# Mutating a nanobody against a gp6-like connector protein

The target is a phage gp6-like head-tail connector protein from Bacillus infantis: MILSLEETKSWLRIDGDEENEILILLSGAAEDYLKNATGREYKEPSSQAKLFCLILVADWYENRELMGSKPSEKVRFSVQSMLLQLQHTPTIKEEF

The starting binder is a 112-residue nanobody: EVQLVESGGGLVQAGGSLRLSCVASGITISNSLLAWYRQPPGNERDWVATIGTRGTAYADSVKGRFTVSRDNAKNTLYLQMNSLEPEDTATYYCWDLYTDIWGQGTLVTVSS

Here is the predicted structure of the unmutated complex.
Amino acid sequence: MILSLEETKSWLRIDGDEENEILILLSGAAEDYLKNATGREYKEPSSQAKLFCLILVADWYENRELMGSKPSEKVRFSVQSMLLQLQHTPTIKEEF
Amino acid sequence: EVQLVESGGGLVQAGGSLRLSCVASGITISNSLLAWYRQPPGNERDWVATIGTRGTAYADSVKGRFTVSRDNAKNTLYLQMNSLEPEDTATYYCWDLYTDIWGQGTLVTVSS
């Protein structure tokens, strides 16, 4: 698991438990996206892998009532750049 | 090409039930996060339900009445709608998070 619920809530500055179900779904989706795109398992994820997932979750959460909304242009560029770097990271350390 | 195609909409009386289908092609839904949205006539698109690898979530207005599910072998997302109310009248869309692709929609009309 890359993101804990607590880390996700801290990043989004959420204090209550009313949205735990959707936050767990979004965190899982970000983790699955990274795993599928890189082909790696993240048992002890790096700060970069966590940040990638947090950026995705924050963007998706901000537009949750509009889950079909596209990320902002800046978020999209950041995610693409980070994904390329994560795909080229040696597998033995982070993903190792 | 990625496509989502909704079906199963129609006219139903209040208190009735209806099951919507969303058939996906070009993506594999088993690893995705999928959602149902609806757009009431003349209003904005509202979130209804989401299904992902870690569970489901529902809008408060449909909890206990609607159930989202999927059949990975048929690559199909479902929305079972029970105890329908006139306020559920809308065009229902399925949506895939990763591709940001929407279906064309299927109209549900609930008469009183």

The site centers on a helical stretch of the target from E21 to N36, with W60, the N-terminus and the R64–S69 loop nearby. All structures and binding outcomes here are computational predictions, and none has been measured. Numbering runs sequentially along each chain, without an antibody scheme. Target residues are always labelled as such, and all others belong to the nanobody. Each step is compared with the working design, the best so far.

## The CDR loops along the target helix

Step 1 combines G52K in CDR2 with Y98W in CDR3, and predicted affinity is far lower. Y98 lies against target A29, Y33 and W60 and hydrogen bonds to the A29 backbone, while G52 only grazes target L25. The variant has no reliable modelled placement. Losing the tyrosine hydroxyl or putting a long, charged side chain beside a leucine could be responsible.

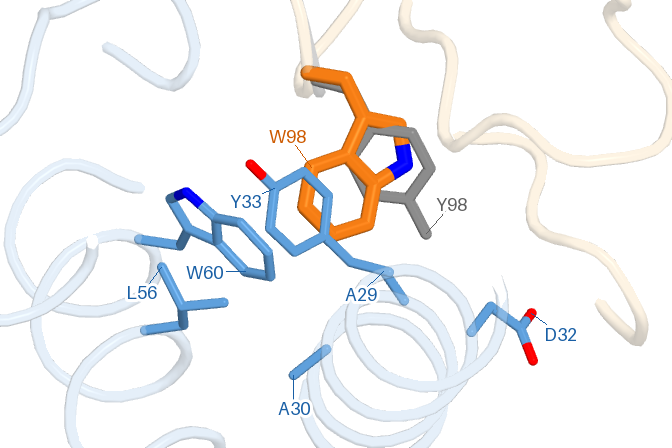
Y98W overlaid on the earlier pose near target A29, Y33 and W60, with the old side chain gray, the new one orange and target residues blue. Only one of the repeated predictions is pictured each time, with dashes for its possible hydrogen bonds; only those that persist from model to model count as bonds in the text.

Step 2 makes N31H in CDR1 and L97P in CDR3, giving what is expected to be a much weaker binder. N31 is only marginally in contact with target N36, whereas L97 rests on target W60. No convincing complex emerges. Proline restricts the backbone and may distort CDR3, though the histidine could also contribute.

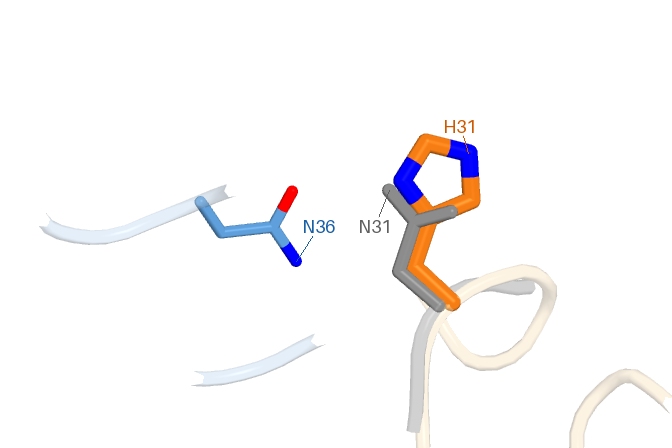
N31H overlaid on the earlier pose beside target N36.

In step 3, L33D and G52Y are predicted to destabilize the complex severely. L33, in CDR1, sits on a nonpolar patch formed by target L25, L26 and A29. The variant cannot be placed with confidence. Burying a carboxylate there would be costly, and a tyrosine ring may not fit where glycine stood.

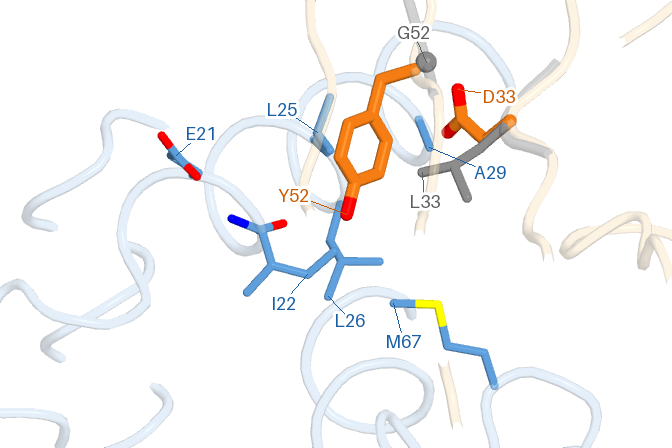
L33D and G52Y overlaid on the earlier pose around target L25, L26 and A29.

Step 4 pairs R54I in CDR2 with L97V, and is expected to reduce affinity sharply. R54 lies over target G28 and forms a salt bridge with target E31. Isoleucine cannot supply that charge, and valine has less reach toward target W60 than leucine. The binding mode becomes uncertain.

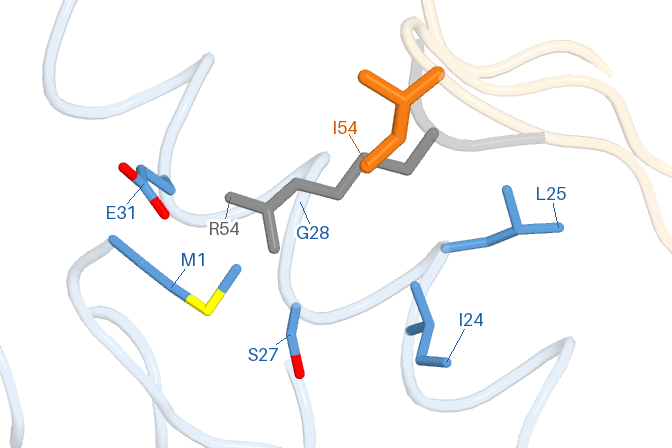
R54I, from the pair with L97V, overlaid on the earlier pose near target G28 and E31.

Step 5 makes R54I alone, and predicted affinity is again far lower. There is still no dependable pose, so this mutation is enough to account for step 4, and the effect of L97V remains unknown. The likely cost is the lost salt bridge to target E31.

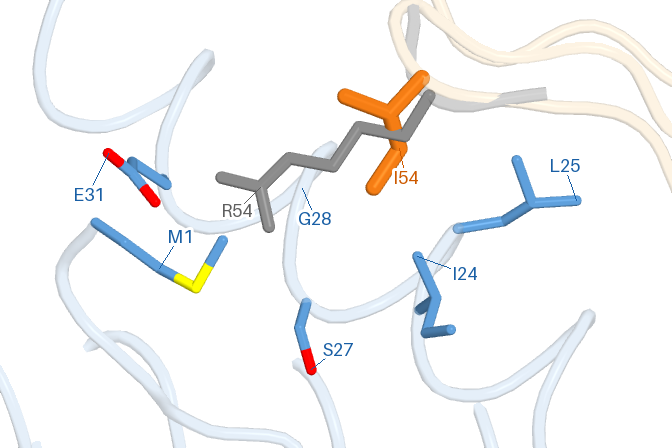
R54I overlaid on the earlier pose near target I24, G28 and E31.

Step 6 introduces G52L and G55L in CDR2, and the result is expected to be a far weaker binder. Both glycines skim target L25. Leucines could in principle add nonpolar contact, but the model finds no settled arrangement. The loop may lack room for them, or need the backbone freedom of glycine.

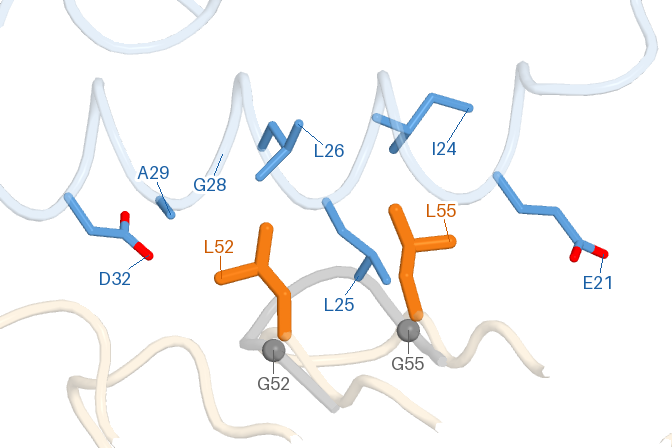
G55L and G52L overlaid on the earlier pose around target I24, L25 and G28.

With L33T and the CDR2 mutation T50M in step 7, predicted affinity is higher. T33 keeps the contact with target A29 but gives up target L25 and L26, while M50 covers target I22 and L25 as threonine did. In the framework, W47 gains contact with target R64, Y37 loses its hydrogen bond to that residue's backbone, and W102 leaves target G68. Methionine may suit the nonpolar surface better, but neither mutation is isolated. Both enter the working design.

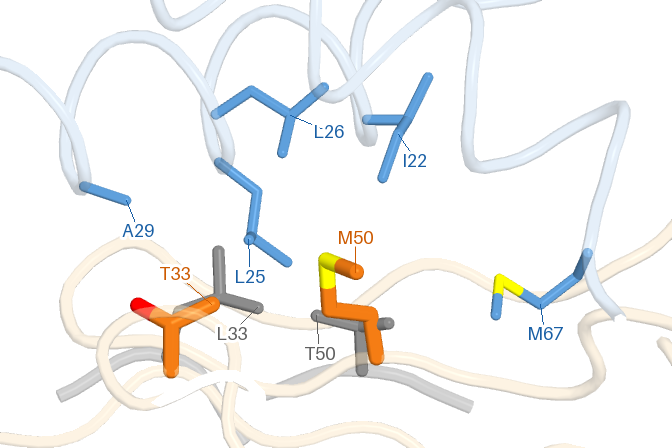
T50M and L33T beside target I22, L25, L26 and A29.

Step 8, T33M, is predicted to destabilize the complex. Methionine adds target L25 to the contact with target A29, and R54 gains a salt bridge with target D32, so the contacts do not explain the decline. A compact side chain may simply fit better next to M50. T33 stays.

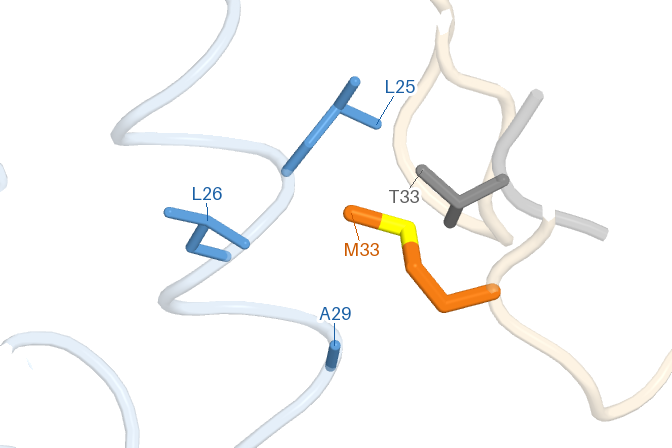
T33M beside target L25, L26 and A29.

## CDR2 and CDR3, from target E21 to W60

Step 9 brings G55I and L97M, which are expected to reduce affinity greatly. Before the change, G55 is just within reach of target L25 and L97 leans on target W60. Afterwards no pose is trustworthy. Methionine is a mild replacement for leucine, which casts some suspicion on the β-branched isoleucine, but the two are not separated.

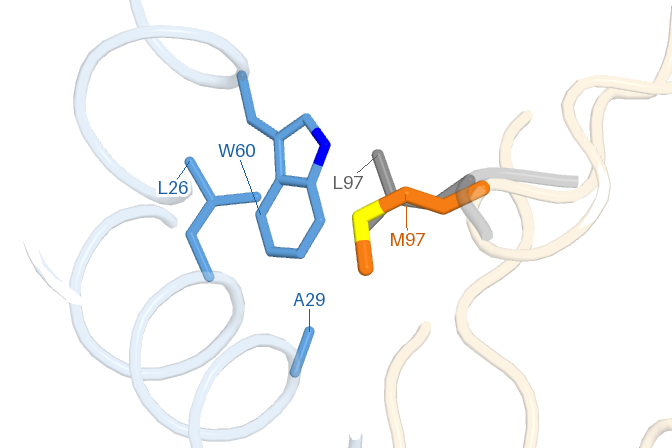
L97M overlaid on the earlier pose near target L26, A29 and W60.

For step 10, A57I in CDR2 with L97S, predicted affinity is much lower. A57 sits against target E21 and I22, where isoleucine could be too bulky, and serine offers little surface to target W60. With no reliable model of the complex, either explanation is possible.

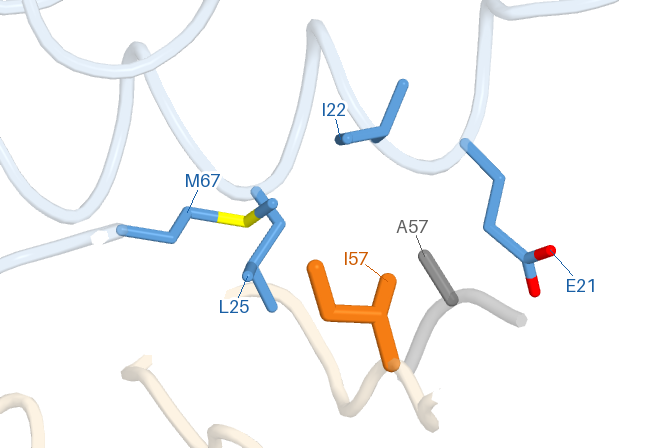
A57I near target E21, I22 and L25.

Step 11 makes G55S and Y98D, and the variant is expected to be a much weaker binder. Its placement is unresolved. Aspartate removes the ring that meets target Y33 and W60 and brings a negative charge near target D32. Even a small serine might also disturb the loop at position 55.

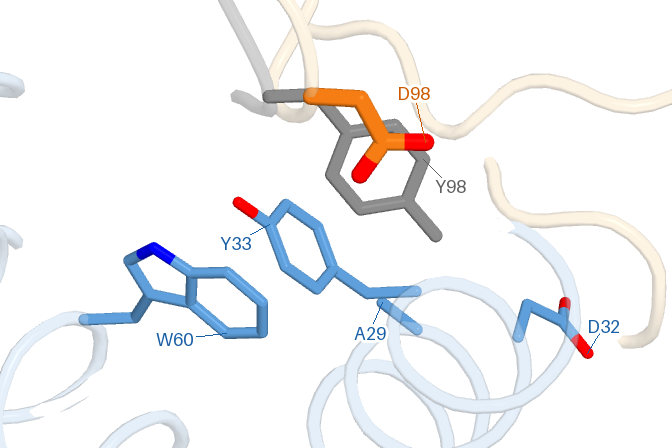
Y98D near target A29, D32, Y33 and W60.

In step 12, R54L and G55K are predicted to destabilize the complex. R54 spans target M1, I24 and G28 and pairs with target E31, whereas L54 makes no lasting contact. K55 lies along target E21, I24 and L25 and forms a salt bridge with E21, and Y37 picks up target G68. These gains may partly offset the missing arginine, since the decline is smaller than with R54I, but the pair is not kept.

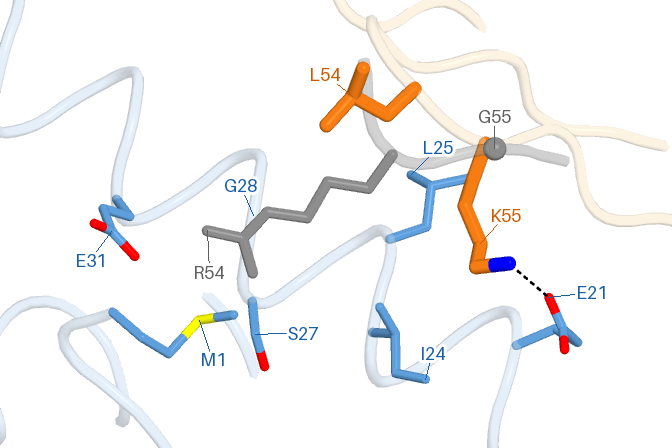
R54L and G55K near target E21, I24, L25 and E31.

Step 13 combines T33M with R54T, and predicted affinity is far lower. No credible pose remains. T33M alone cost less in step 8, which suggests that R54T adds to the damage. Threonine is polar, but it is too short and lacks the charge to replace arginine at target E31.

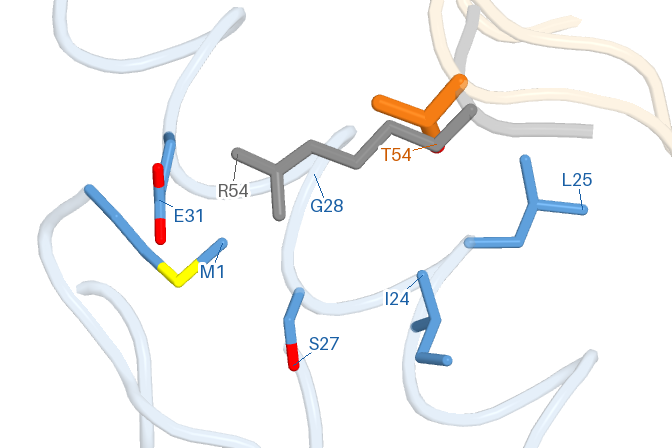
R54T overlaid on the earlier pose near target M1, I24, G28 and E31.

Step 14, the single mutation L97Q, is expected to enhance affinity. The nanobody settles into a different position, with residue 97 leaving target W60 to lie against target Y33 and hydrogen bond to the backbone of target G68. New hydrogen bonds also link the N31 backbone to target N36, T33 to target D32, and Y37 to the backbone of target M67. Meanwhile W47 loses target R64, M50 loses target I22, and R54 loses target I24. Glutamine's reach and polar amide plausibly support this more hydrogen-bonded arrangement. Q97 joins the working design.

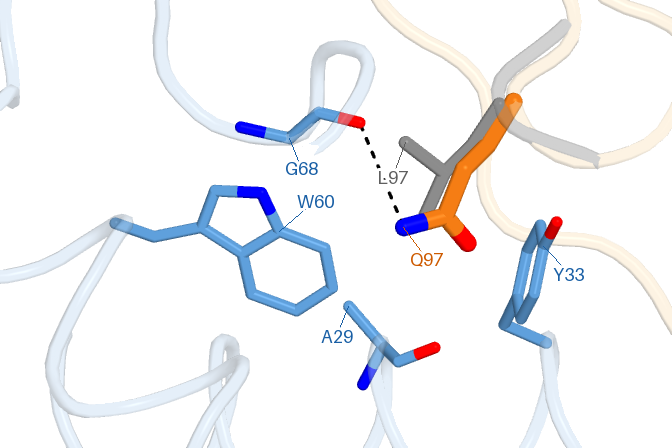
L97Q near target A29, Y33, W60 and G68, with the old binder overlaid on the new pose.

## Around target L25 and N36

Step 15 pairs G52N with Y98W, and predicted affinity is essentially unchanged. N52 hydrogen bonds to the backbone of target L25 and touches target G28. W98 meets target Y33, N36 and A37, just as Y98 does in the new pose. The T33 backbone gains a hydrogen bond to target D32 and R54 regains target I24, but T53 loses its hydrogen bonds to target D32 and N31 its bond to target N36. Gains and losses may cancel, and neither mutation is kept. Tryptophan is tolerated here, although both pose and partner mutation differ from step 1.

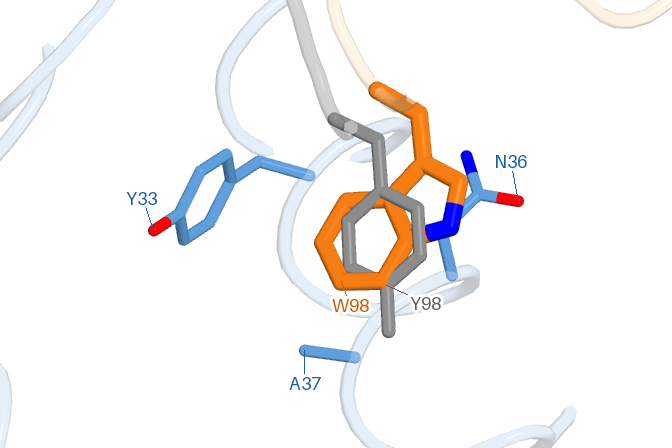
Y98W beside target Y33, N36 and A37.

In step 16, M50A and G52N are predicted to stabilize the complex. A50 keeps target L25 but releases target M67 and G68. N52 again bonds to the backbone of target L25, and lies against that residue and target G28. The T33 backbone bonds to target D32 as T53 loses its backbone bond and packing there. W95 moves from target S69 to M67, and D100 reaches target S69. Alanine may leave room for the asparagine to seat well, though neither mutation is tested alone. Both are carried forward.

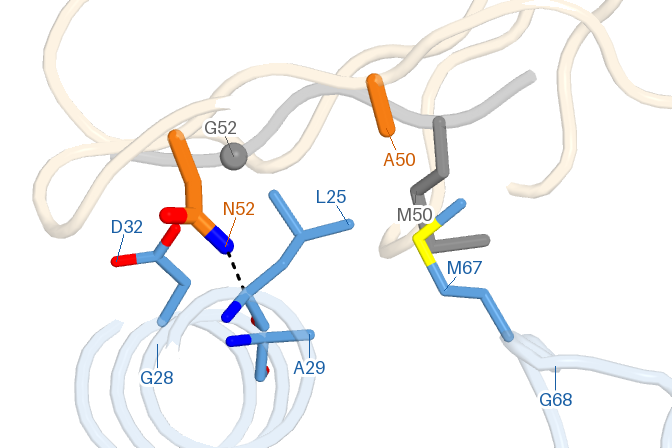
M50A and G52N near target L25, G28, M67 and G68.

Step 17 makes T56S in CDR2 and Y98H, yielding what is expected to be a stronger binder. Residue 56 stays at the fringe of target E21 and L25. H98 gives up target Y33 and A37 but keeps target N36 and now hydrogen bonds to it. Q97 gains target D32, W95 returns from target M67 to S69, and D100 loses that serine. The histidine's hydrogen bond is a plausible source of the gain, but serine may contribute. Both mutations are kept.

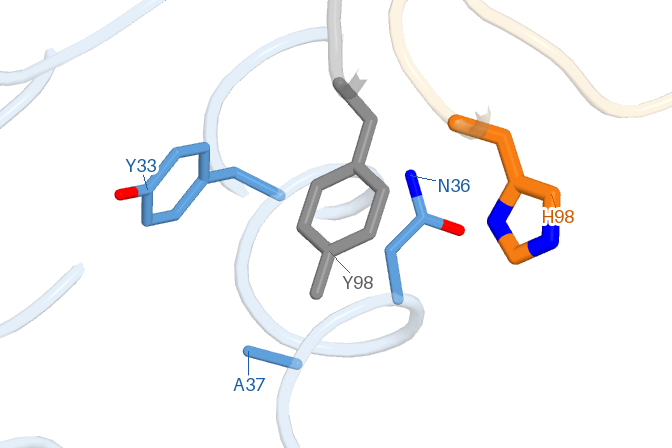
Y98H beside target Y33, N36 and A37.

## The resulting interface

The design from step 17 is the best overall: EVQLVESGGGLVQAGGSLRLSCVASGITISNSTLAWYRQPPGNERDWVAAINTRGSAYADSVKGRFTVSRDNAKNTLYLQMNSLEPEDTATYYCWDQHTDIWGQGTLVTVSS

It differs from the start by L33T, T50A, G52N, T56S, L97Q and Y98H. Its predicted affinity is far higher than the starting nanobody's, and its interface is modelled with confidence.

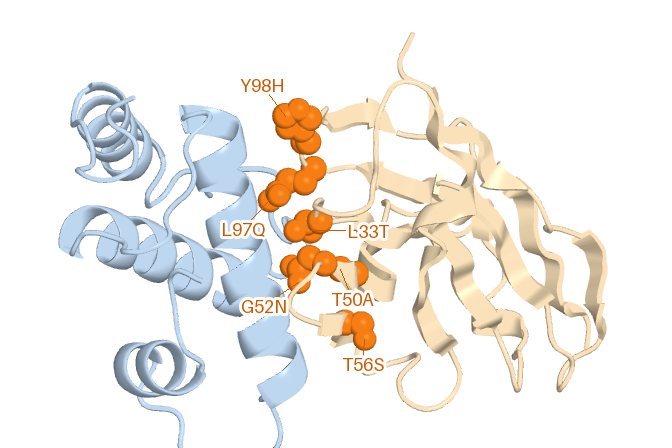
The whole final complex, with the target pale blue, the binder pale orange and side chains that differ from the start as orange spheres.

The predictions favor a long, positively charged side chain at position 54, where arginine pairs with target E31, hydrogen bonds to the backbone of target L3 and covers target M1, I24 and G28. Every variant that replaces it has lower predicted affinity.

Along the helix, they favor compact residues. A50 and A57 cover the nonpolar patch at target I22 and L25, N52 bonds to the backbone of target L25, and T33 touches target A29 while hydrogen bonding to target D32. In CDR3 they favor polar side chains with some reach: Q97 links the backbones of target A29 and G68, and H98 bonds to target N36. The aromatics Y37, W47 and W95 hold the target's L66–S69 segment. Of the retained mutations, only L97Q is shown to help on its own.

The predictions argue against methionine at position 33. More tentatively, because these changes come only in pairs, they disfavor lysine, tyrosine or leucine at 52, any of the tested replacements for G55, extra bulk at 57, proline at 97, and aspartate at 33 or 98, near the target's acidic D32.